# Nanobody substitutions against a thioesterase domain

The target is a thioesterase domain-containing protein from Actinomycetota.

Target sequence: MDNTDLSSGLIGMLGIRVVSVDADSCVLSWTTGPEHFQPVGITHGGVFCAAVETAASIAAGAWFGDRGQVVGTSNHTEFLRPVREGTMTATAIPVHRGRSQQLWDVAITDEQGRLVSTGRVRLANLPG

Starting nanobody, numbered sequentially along the chain: QVQLQESGGGLVQPGGSLRLSCAASGFTFDDYFMYWVRQAPEKGLEWVSVIFPVTGSTYYADSVKGRFTVSRDNAKNTLYLQMNSLKPEDAAQYYCAKNDPPGMSISNLVRGQGTQVTVSS

Predicted structure:
């Protein structure tokens, strides 16, 4: 769990924290509010992109384990529901976990459990 | 009030098939993730499958991938699980569930009373 500390850098600035991690999933949470807004006053899509990338990377790393490191190579994120304020939950779900690459989907939900955003991240496994 | 009613369980031979149904009411079915989870005797609750709202994306536990298919009919507020190539280790009480909140922790899922699947050799 020590290697899931998100207190610094971009993710720390966004207030995103780890709720749970295992080899098959990662759950993150944050409270979106004015510091996350784009100029019109709803949560910037980039926040969802960052949460998607982070949830997938942590989950992929947990699955790959001691075999090495994992790095993201692409991120495709859809924005399905505008959000101003509230607690967001990002959940990573495995799609493909191969020798050299992983593919993870991430769902972001609001406090009522409704789908706000979804993304897919491809990652490369780097043996070491 | 959220209500989930599972049906379609029964006794089946190894390699056989069953189709489970779950009638849902008391919430806007279309907006929510719907889950299948199961519990075998003396075991904890095991996640089986989830189907997303909106996109319809489906995901499965590795133990059932390729054999089980989850689907939803939003017009009928009904969730389905097609189970093919059943194995003795699939025998369990199967529950339909709704997220509240999102379903990484199955301790917070709202679930029905379940339907029993028995696989006998």
């Amino acid at each position: 769990m020590d290697n899931t500390d998100l207190s610094s850098g971009l993710i720390g600035m966004l207030g995103i924290r780890v709720v749970s991690v295992d080899a098959d999933s990662c759950v993150l949470s944050w409270t979106t509010g004015p510091e996350h807004f784009q100029p019109v006053g709803i949560t910037h899509g980039g926040v969802f992109c960052a949460a998607v990338e982070t949830a997938a990377s942590i989950a992929a790393g947990a699955w790959f384990g001691d075999r090495g490191q994992v790095v993201g190579t692409s991120n495709h994120t859809e924005f399905l529901r505008p959000v101003r304020e509230g607690t967001m939950t990002a959940t990573a779900i495995p799609v493909h976990r191969g020798r050299s690459q992983q593919l993870w989907d991430v769902a972001i939900t609001d406090e009522q459990g409704r789908l706000v955003s979804t993304g897919r991240v491809r990652l490369a496994n780097l043996p070491g | 009030q959220v209500q989930l009613q599972e049906s379609g369980g029964g006794l089946v031979q190894p390699g056989g098939s069953l189709r489970l149904s779950c009638a849902a009411s008391g919430f806007t079915f279309d907006d929510y993730f719907m889950y299948w989870v199961r519990q075998a005797p003396e075991k904890g609750l095991e996640w089986v499958s989830v189907i997303f709202p909106v996109t319809g994306s489906t995901y499965y536990a590795d133990s059932v991938k390729g054999r089980f298919t989850v689907s939803r009919d939003n017009a009928k507020n009904t969730l389905y699980l097609q189970m093919n190539s059943l194995k003795p280790e699939d025998a369990a009480q199967y529950y339909c569930a709704k997220n509240d909140p999102p379903g990484m922790s199955i301790s917070n899922l709202v679930r029905g009373q379940g339907t029993q699947v028995t696989v006998s050799s």

All structures and binding outcomes here are computed, not measured.

## CDR3 and the target's Glu111 loop

Q: What happens when the nanobody's Pro101, in CDR3, changes to Gly?

A: Predicted binding is greatly improved, and this mutant becomes the current lead. Pro101 has no stable contact, while Gly101 brushes target Glu111, Gln112 and Gly113. Binder Tyr32 now rests against target Arg114, binder Pro102 meets Glu111, and the backbone of binder Gly103 hydrogen-bonds to target Thr109. Glycine's flexibility may let its neighbors settle into place.

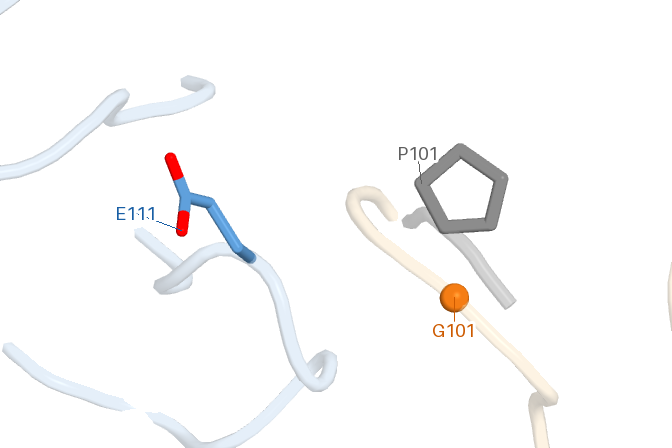
Pro101 to Gly beside target Glu111, with the old side chain in gray, the new residue in orange and the target in blue. Dashes in these pictures mark polar contacts in a single prediction; the discussion ignores those that don't recur across predictions.

Q: What about the next CDR3 position, Pro102 to Lys?

A: Predicted affinity decreases sharply. Pro102 lies against target Glu111, but the mutant cannot be placed reliably on the target, so contacts cannot explain the result. Lysine could in principle pair with glutamate, yet proline's rigid ring may matter more here.

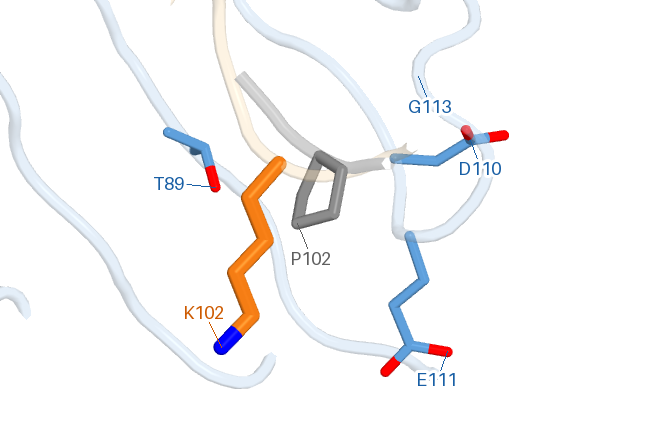
Pro102 to Lys, with target Thr89, Asp110, Glu111 and Gly113.

## The three CDRs around target Arg114 and Ile93

Q: How does Tyr32 to Gln in CDR1 fare together with Phe52 to Leu in CDR2?

A: The pair is strongly disfavored by the calculation. Gln32 loses the tyrosine's contact with target Arg114. Phe52 sits against target Ile93 and Ala107, whereas Leu52 only grazes Ala107 and Leu115. Binder Asp31 also stops packing against Arg114, although binder Asp62 gains a salt bridge to target Arg97. Losing broad aromatic surfaces probably hurts, but the two effects cannot be separated.

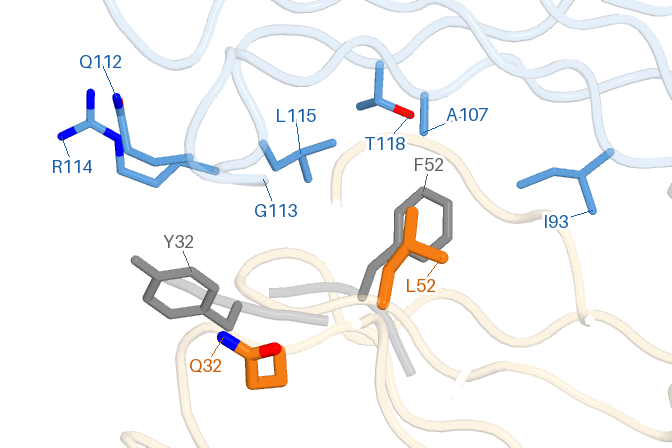
Tyr32 to Gln and Phe52 to Leu, with target residues including Ile93, Ala107, Arg114 and Leu115.

Q: What does Asn99 to Gln do in CDR3?

A: Predicted binding is essentially unchanged, and the current lead keeps Asn99. Asparagine hydrogen-bonds to the backbone of target Gly113, while the longer glutamine only skims Gln112 and Gly113. That bond appears to contribute little.

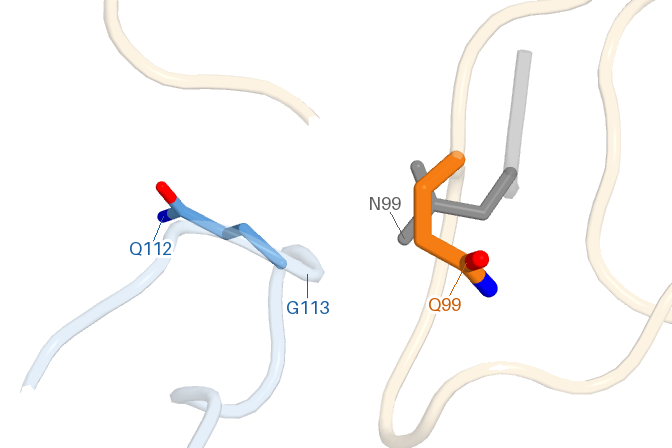
Asn99 to Gln beside target Gln112 and Gly113.

Q: How does the calculation treat Asp31 to Tyr in CDR1?

A: This substitution is predicted to impair binding severely. Asp31 forms a salt bridge with target Arg81 and leans on Arg114. Tyrosine keeps the Arg114 contact but has no charge to offer Arg81, which likely explains the loss.

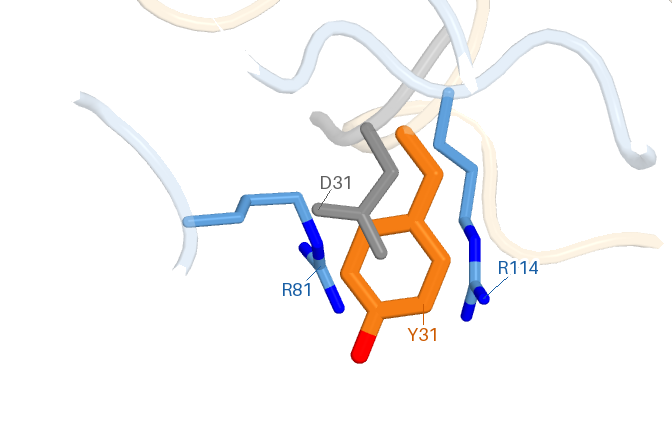
Asp31 to Tyr, with target Arg81 and Arg114.

Q: And Met104 to Gln, in CDR3?

A: Predicted binding is greatly reduced. Met104 lies across Thr91 and Ile93 on a target strand. The mutant has no dependable modelled position, so its contacts are unknown. A polar amide plausibly suits this patch less than methionine's greasy, flexible chain.

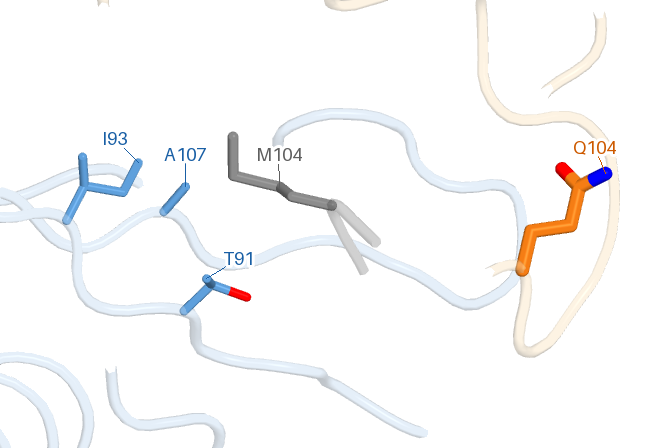
Met104 to Gln, overlaid on the earlier design's pose, with target Thr91, Ile93 and Ala107.

Q: Back in CDR1, what follows from Asp31 to Thr?

A: Predicted affinity decreases steeply. Threonine loses the salt bridge to target Arg81 and hardly reaches Arg114. With both a large and a small neutral residue disfavored, the missing negative charge is a likelier cause than size.

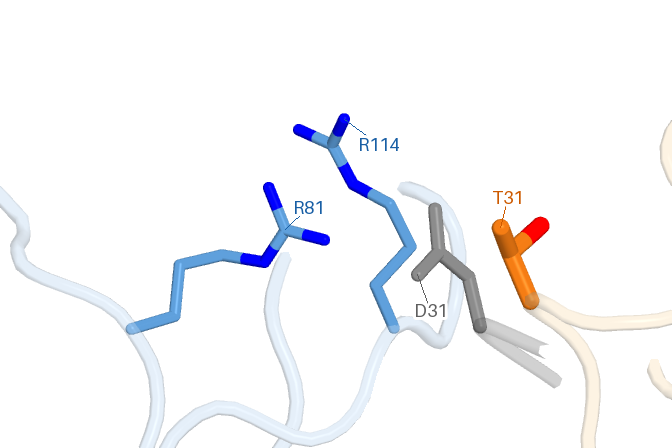
Asp31 to Thr near target Arg81 and Arg114.

## CDR1 and CDR2 around target Leu80 and Leu115

Q: What comes of combining Tyr32 to Phe in CDR1 with Val54 to Ile in CDR2?

A: Predicted affinity increases, and both substitutions join Gly101 in the current lead. Phe32 keeps the ring against target Arg114 and adds contact with Gly113. Ile54 touches target Leu80, as valine does. Dropping the hydroxyl may let the ring sit closer to the loop, though this mutant alone cannot assign the credit.

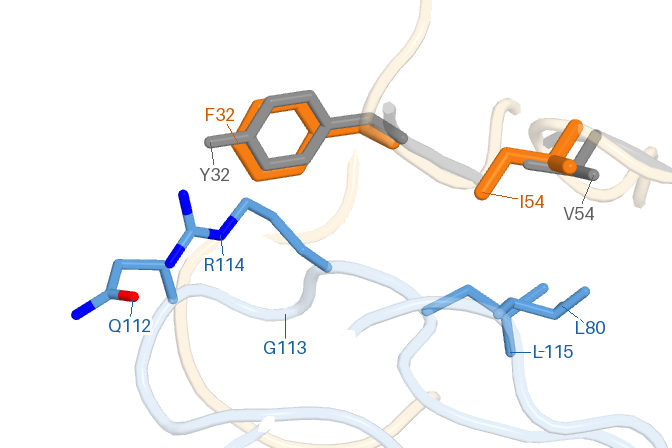
Tyr32 to Phe and Val54 to Ile, with target residues including Leu80, Gly113 and Arg114.

Q: What is the effect of Phe33 to Ile in CDR1?

A: It is predicted to improve binding, and Ile33 enters the current lead. Phe33 presses against target Ala107, Thr109 and Leu115, which isoleucine touches only lightly. However, binder Asp31 gains a backbone-to-backbone hydrogen bond with Leu115, and binder Phe52 extends its contacts to target Leu115 and Thr118.

The smaller side chain may let these neighbors fit better. That apparently outweighs two losses in CDR3: the Asn99 bond to target Gly113 and the Pro102 contact with target Glu111.

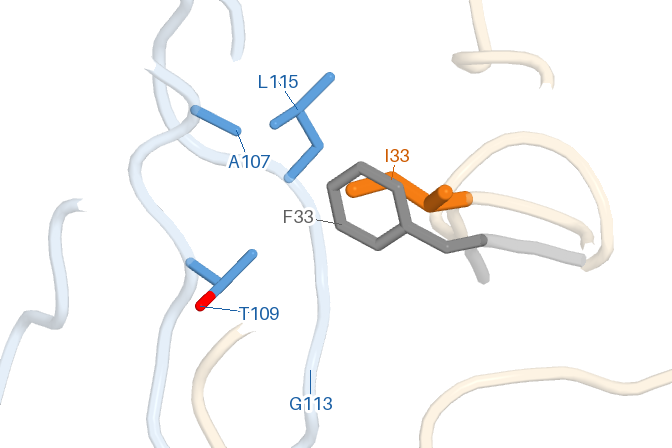
Phe33 to Ile, with target Ala107, Thr109, Gly113 and Leu115.

Q: What if Asp31 to Gln in CDR1 is paired with Gly101 to Arg in CDR3?

A: This mutant is heavily disfavored by the calculation. Gln31 retains the contact with target Arg114 and the backbone bond to Leu115, but loses the Arg81 salt bridge. Arg101, like glycine, only brushes the target's Glu111 loop, while binder Pro102 regains contact with Glu111. The lost charge fits the other results at position 31, though Arg101 may share the blame.

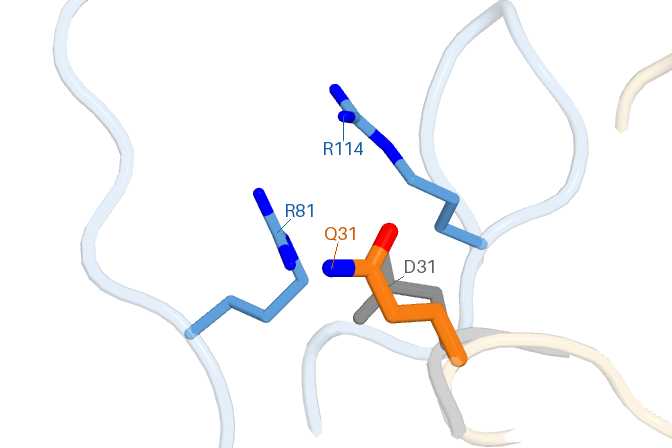
Asp31 to Gln, with target Arg81 and Arg114.

## CDR2 on the target's strands and Leu80

Q: How does Phe52 to Trp fare in CDR2?

A: Predicted binding is reduced. Tryptophan keeps contact with target Ile93, Ala107 and Thr118 and adds a hydrogen bond to Thr118, but gives up Leu115. The bulkier ring may fit this largely nonpolar patch less well, despite the extra bond.

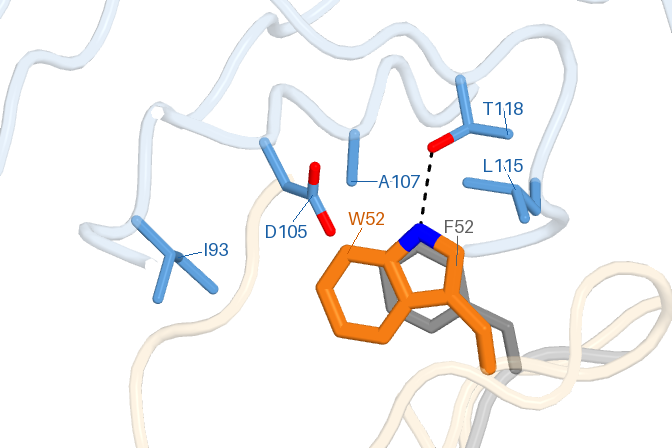
Phe52 to Trp among target Ile93, Asp105, Ala107, Leu115 and Thr118.

Q: What happens with Ile54 to Val, which restores the starting CDR2 residue?

A: Predicted affinity stays about the same, and the current lead retains Ile54. Both residues rest against target Leu80, so the extra carbon seems unimportant. This suggests Phe32 drove the earlier paired gain, although position 33 has changed since then.

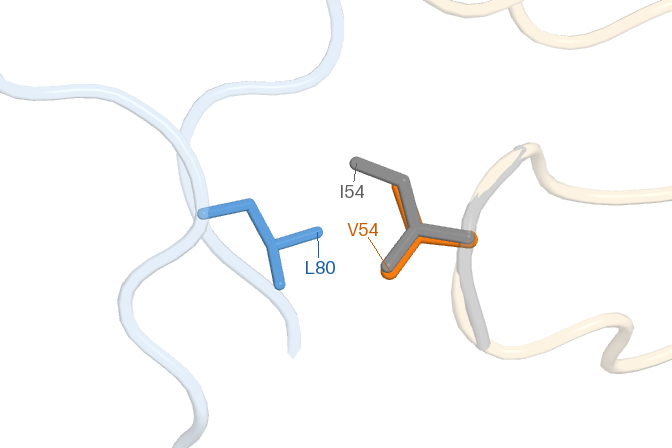
Ile54 to Val beside target Leu80.

Q: Farther along CDR2, what does Tyr59 to Glu do?

A: It is predicted to impair binding greatly. Tyr59 lies against target Ile93 and Asp105 and hydrogen-bonds to the latter. Glutamate keeps only the Ile93 contact, and its negative charge probably repels Asp105. Binder Phe52 also loses target Leu115, and a new hydrogen bond from binder Ser57 to target Arg120 does not appear to compensate.

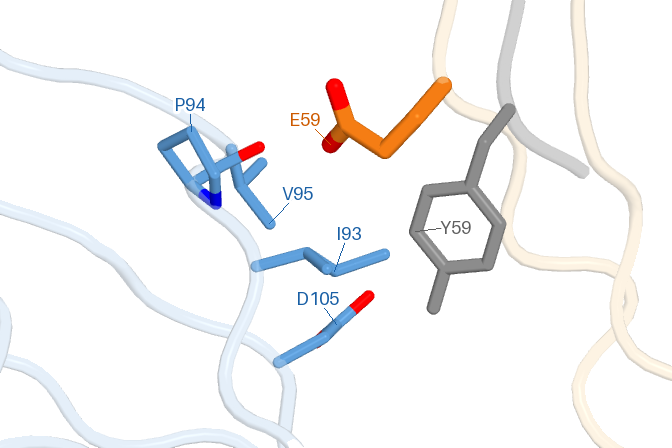
Tyr59 to Glu, with target Ile93, Pro94, Val95 and Asp105.

## CDR3 beside target Glu111 and Gln112

Q: How does CDR3 respond to Gly101 to His?

A: Predicted affinity decreases. Histidine grazes the same target residues as glycine, plus Asp110, and binder Pro102 regains contact with target Glu111. These contacts do not explain the decline, which may reflect a less flexible backbone.

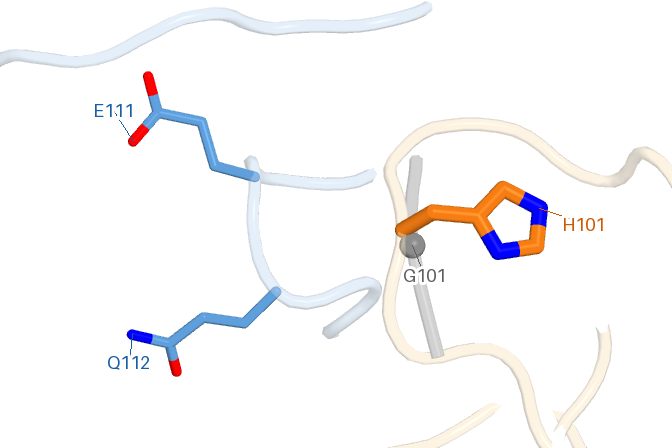
Gly101 to His near target Glu111 and Gln112.

Q: And Gly101 to Thr?

A: It too is disfavored by the calculation, so Gly101 stays. Threonine lightly touches target Glu111 and Gly113, but no longer Gln112. Binder Asn99 recovers its bond to Gly113, and binder Pro102 its contact with Glu111. Again the contacts reveal no clear cause, but glycine's advantage over proline, histidine and threonine suggests that tiny size or backbone freedom matters here.

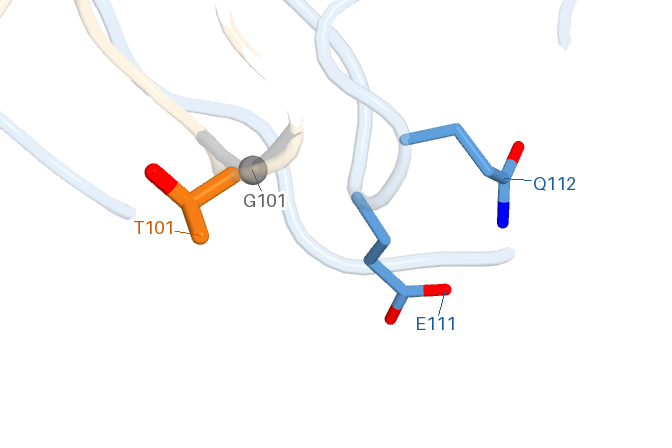
Gly101 to Thr near target Glu111 and Gln112.

## The whole interface

The best design carries Tyr32 to Phe, Phe33 to Ile, Val54 to Ile and Pro101 to Gly. Its predicted binding is greatly improved over the start, and its interface is modelled with confidence.

Final sequence: QVQLQESGGGLVQPGGSLRLSCAASGFTFDDFIMYWVRQAPEKGLEWVSVIFPITGSTYYADSVKGRFTVSRDNAKNTLYLQMNSLKPEDAAQYYCAKNDGPGMSISNLVRGQGTQVTVSS

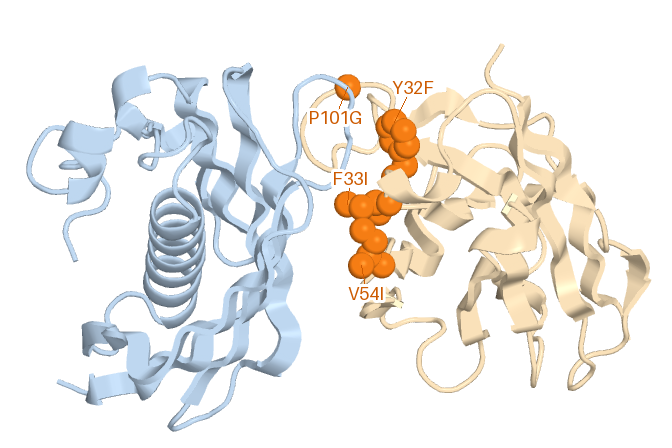
The final complex, with the target in pale blue, the binder in pale orange and side chains that differ from the start as orange spheres.

## What this target wants from a binder

In CDR1, the predictions favor a negative charge at position 31, where aspartate pairs with target Arg81. They also favor phenylalanine at 32, against target Gly113 and Arg114, and isoleucine over the bulkier phenylalanine at 33.

In CDR2, they favor Phe52 on the patch formed by target Ile93, Ala107, Leu115 and Thr118, and Tyr59, which offers a ring to Ile93 and a hydrogen bond to target Asp105. Either valine or isoleucine serves at 54, against target Leu80. Binder Pro53 and Thr55 touch Leu115 and Leu80 respectively, but remain untested.

In CDR3, they favor flexible Gly101 beside rigid Pro102, with the Gly103 backbone bonding to target Thr109 and hydrophobic Met104 covering target Thr91 and Ile93. Position 99 tolerates asparagine or glutamine.

The predictions argue against neutral residues at binder position 31, tryptophan at 52, glutamate at 59, replacing Gly101, lysine at 102 and glutamine at 104. Overall, they favor matched charges and side chains that leave their neighbors room to fit, even at the cost of an individual contact.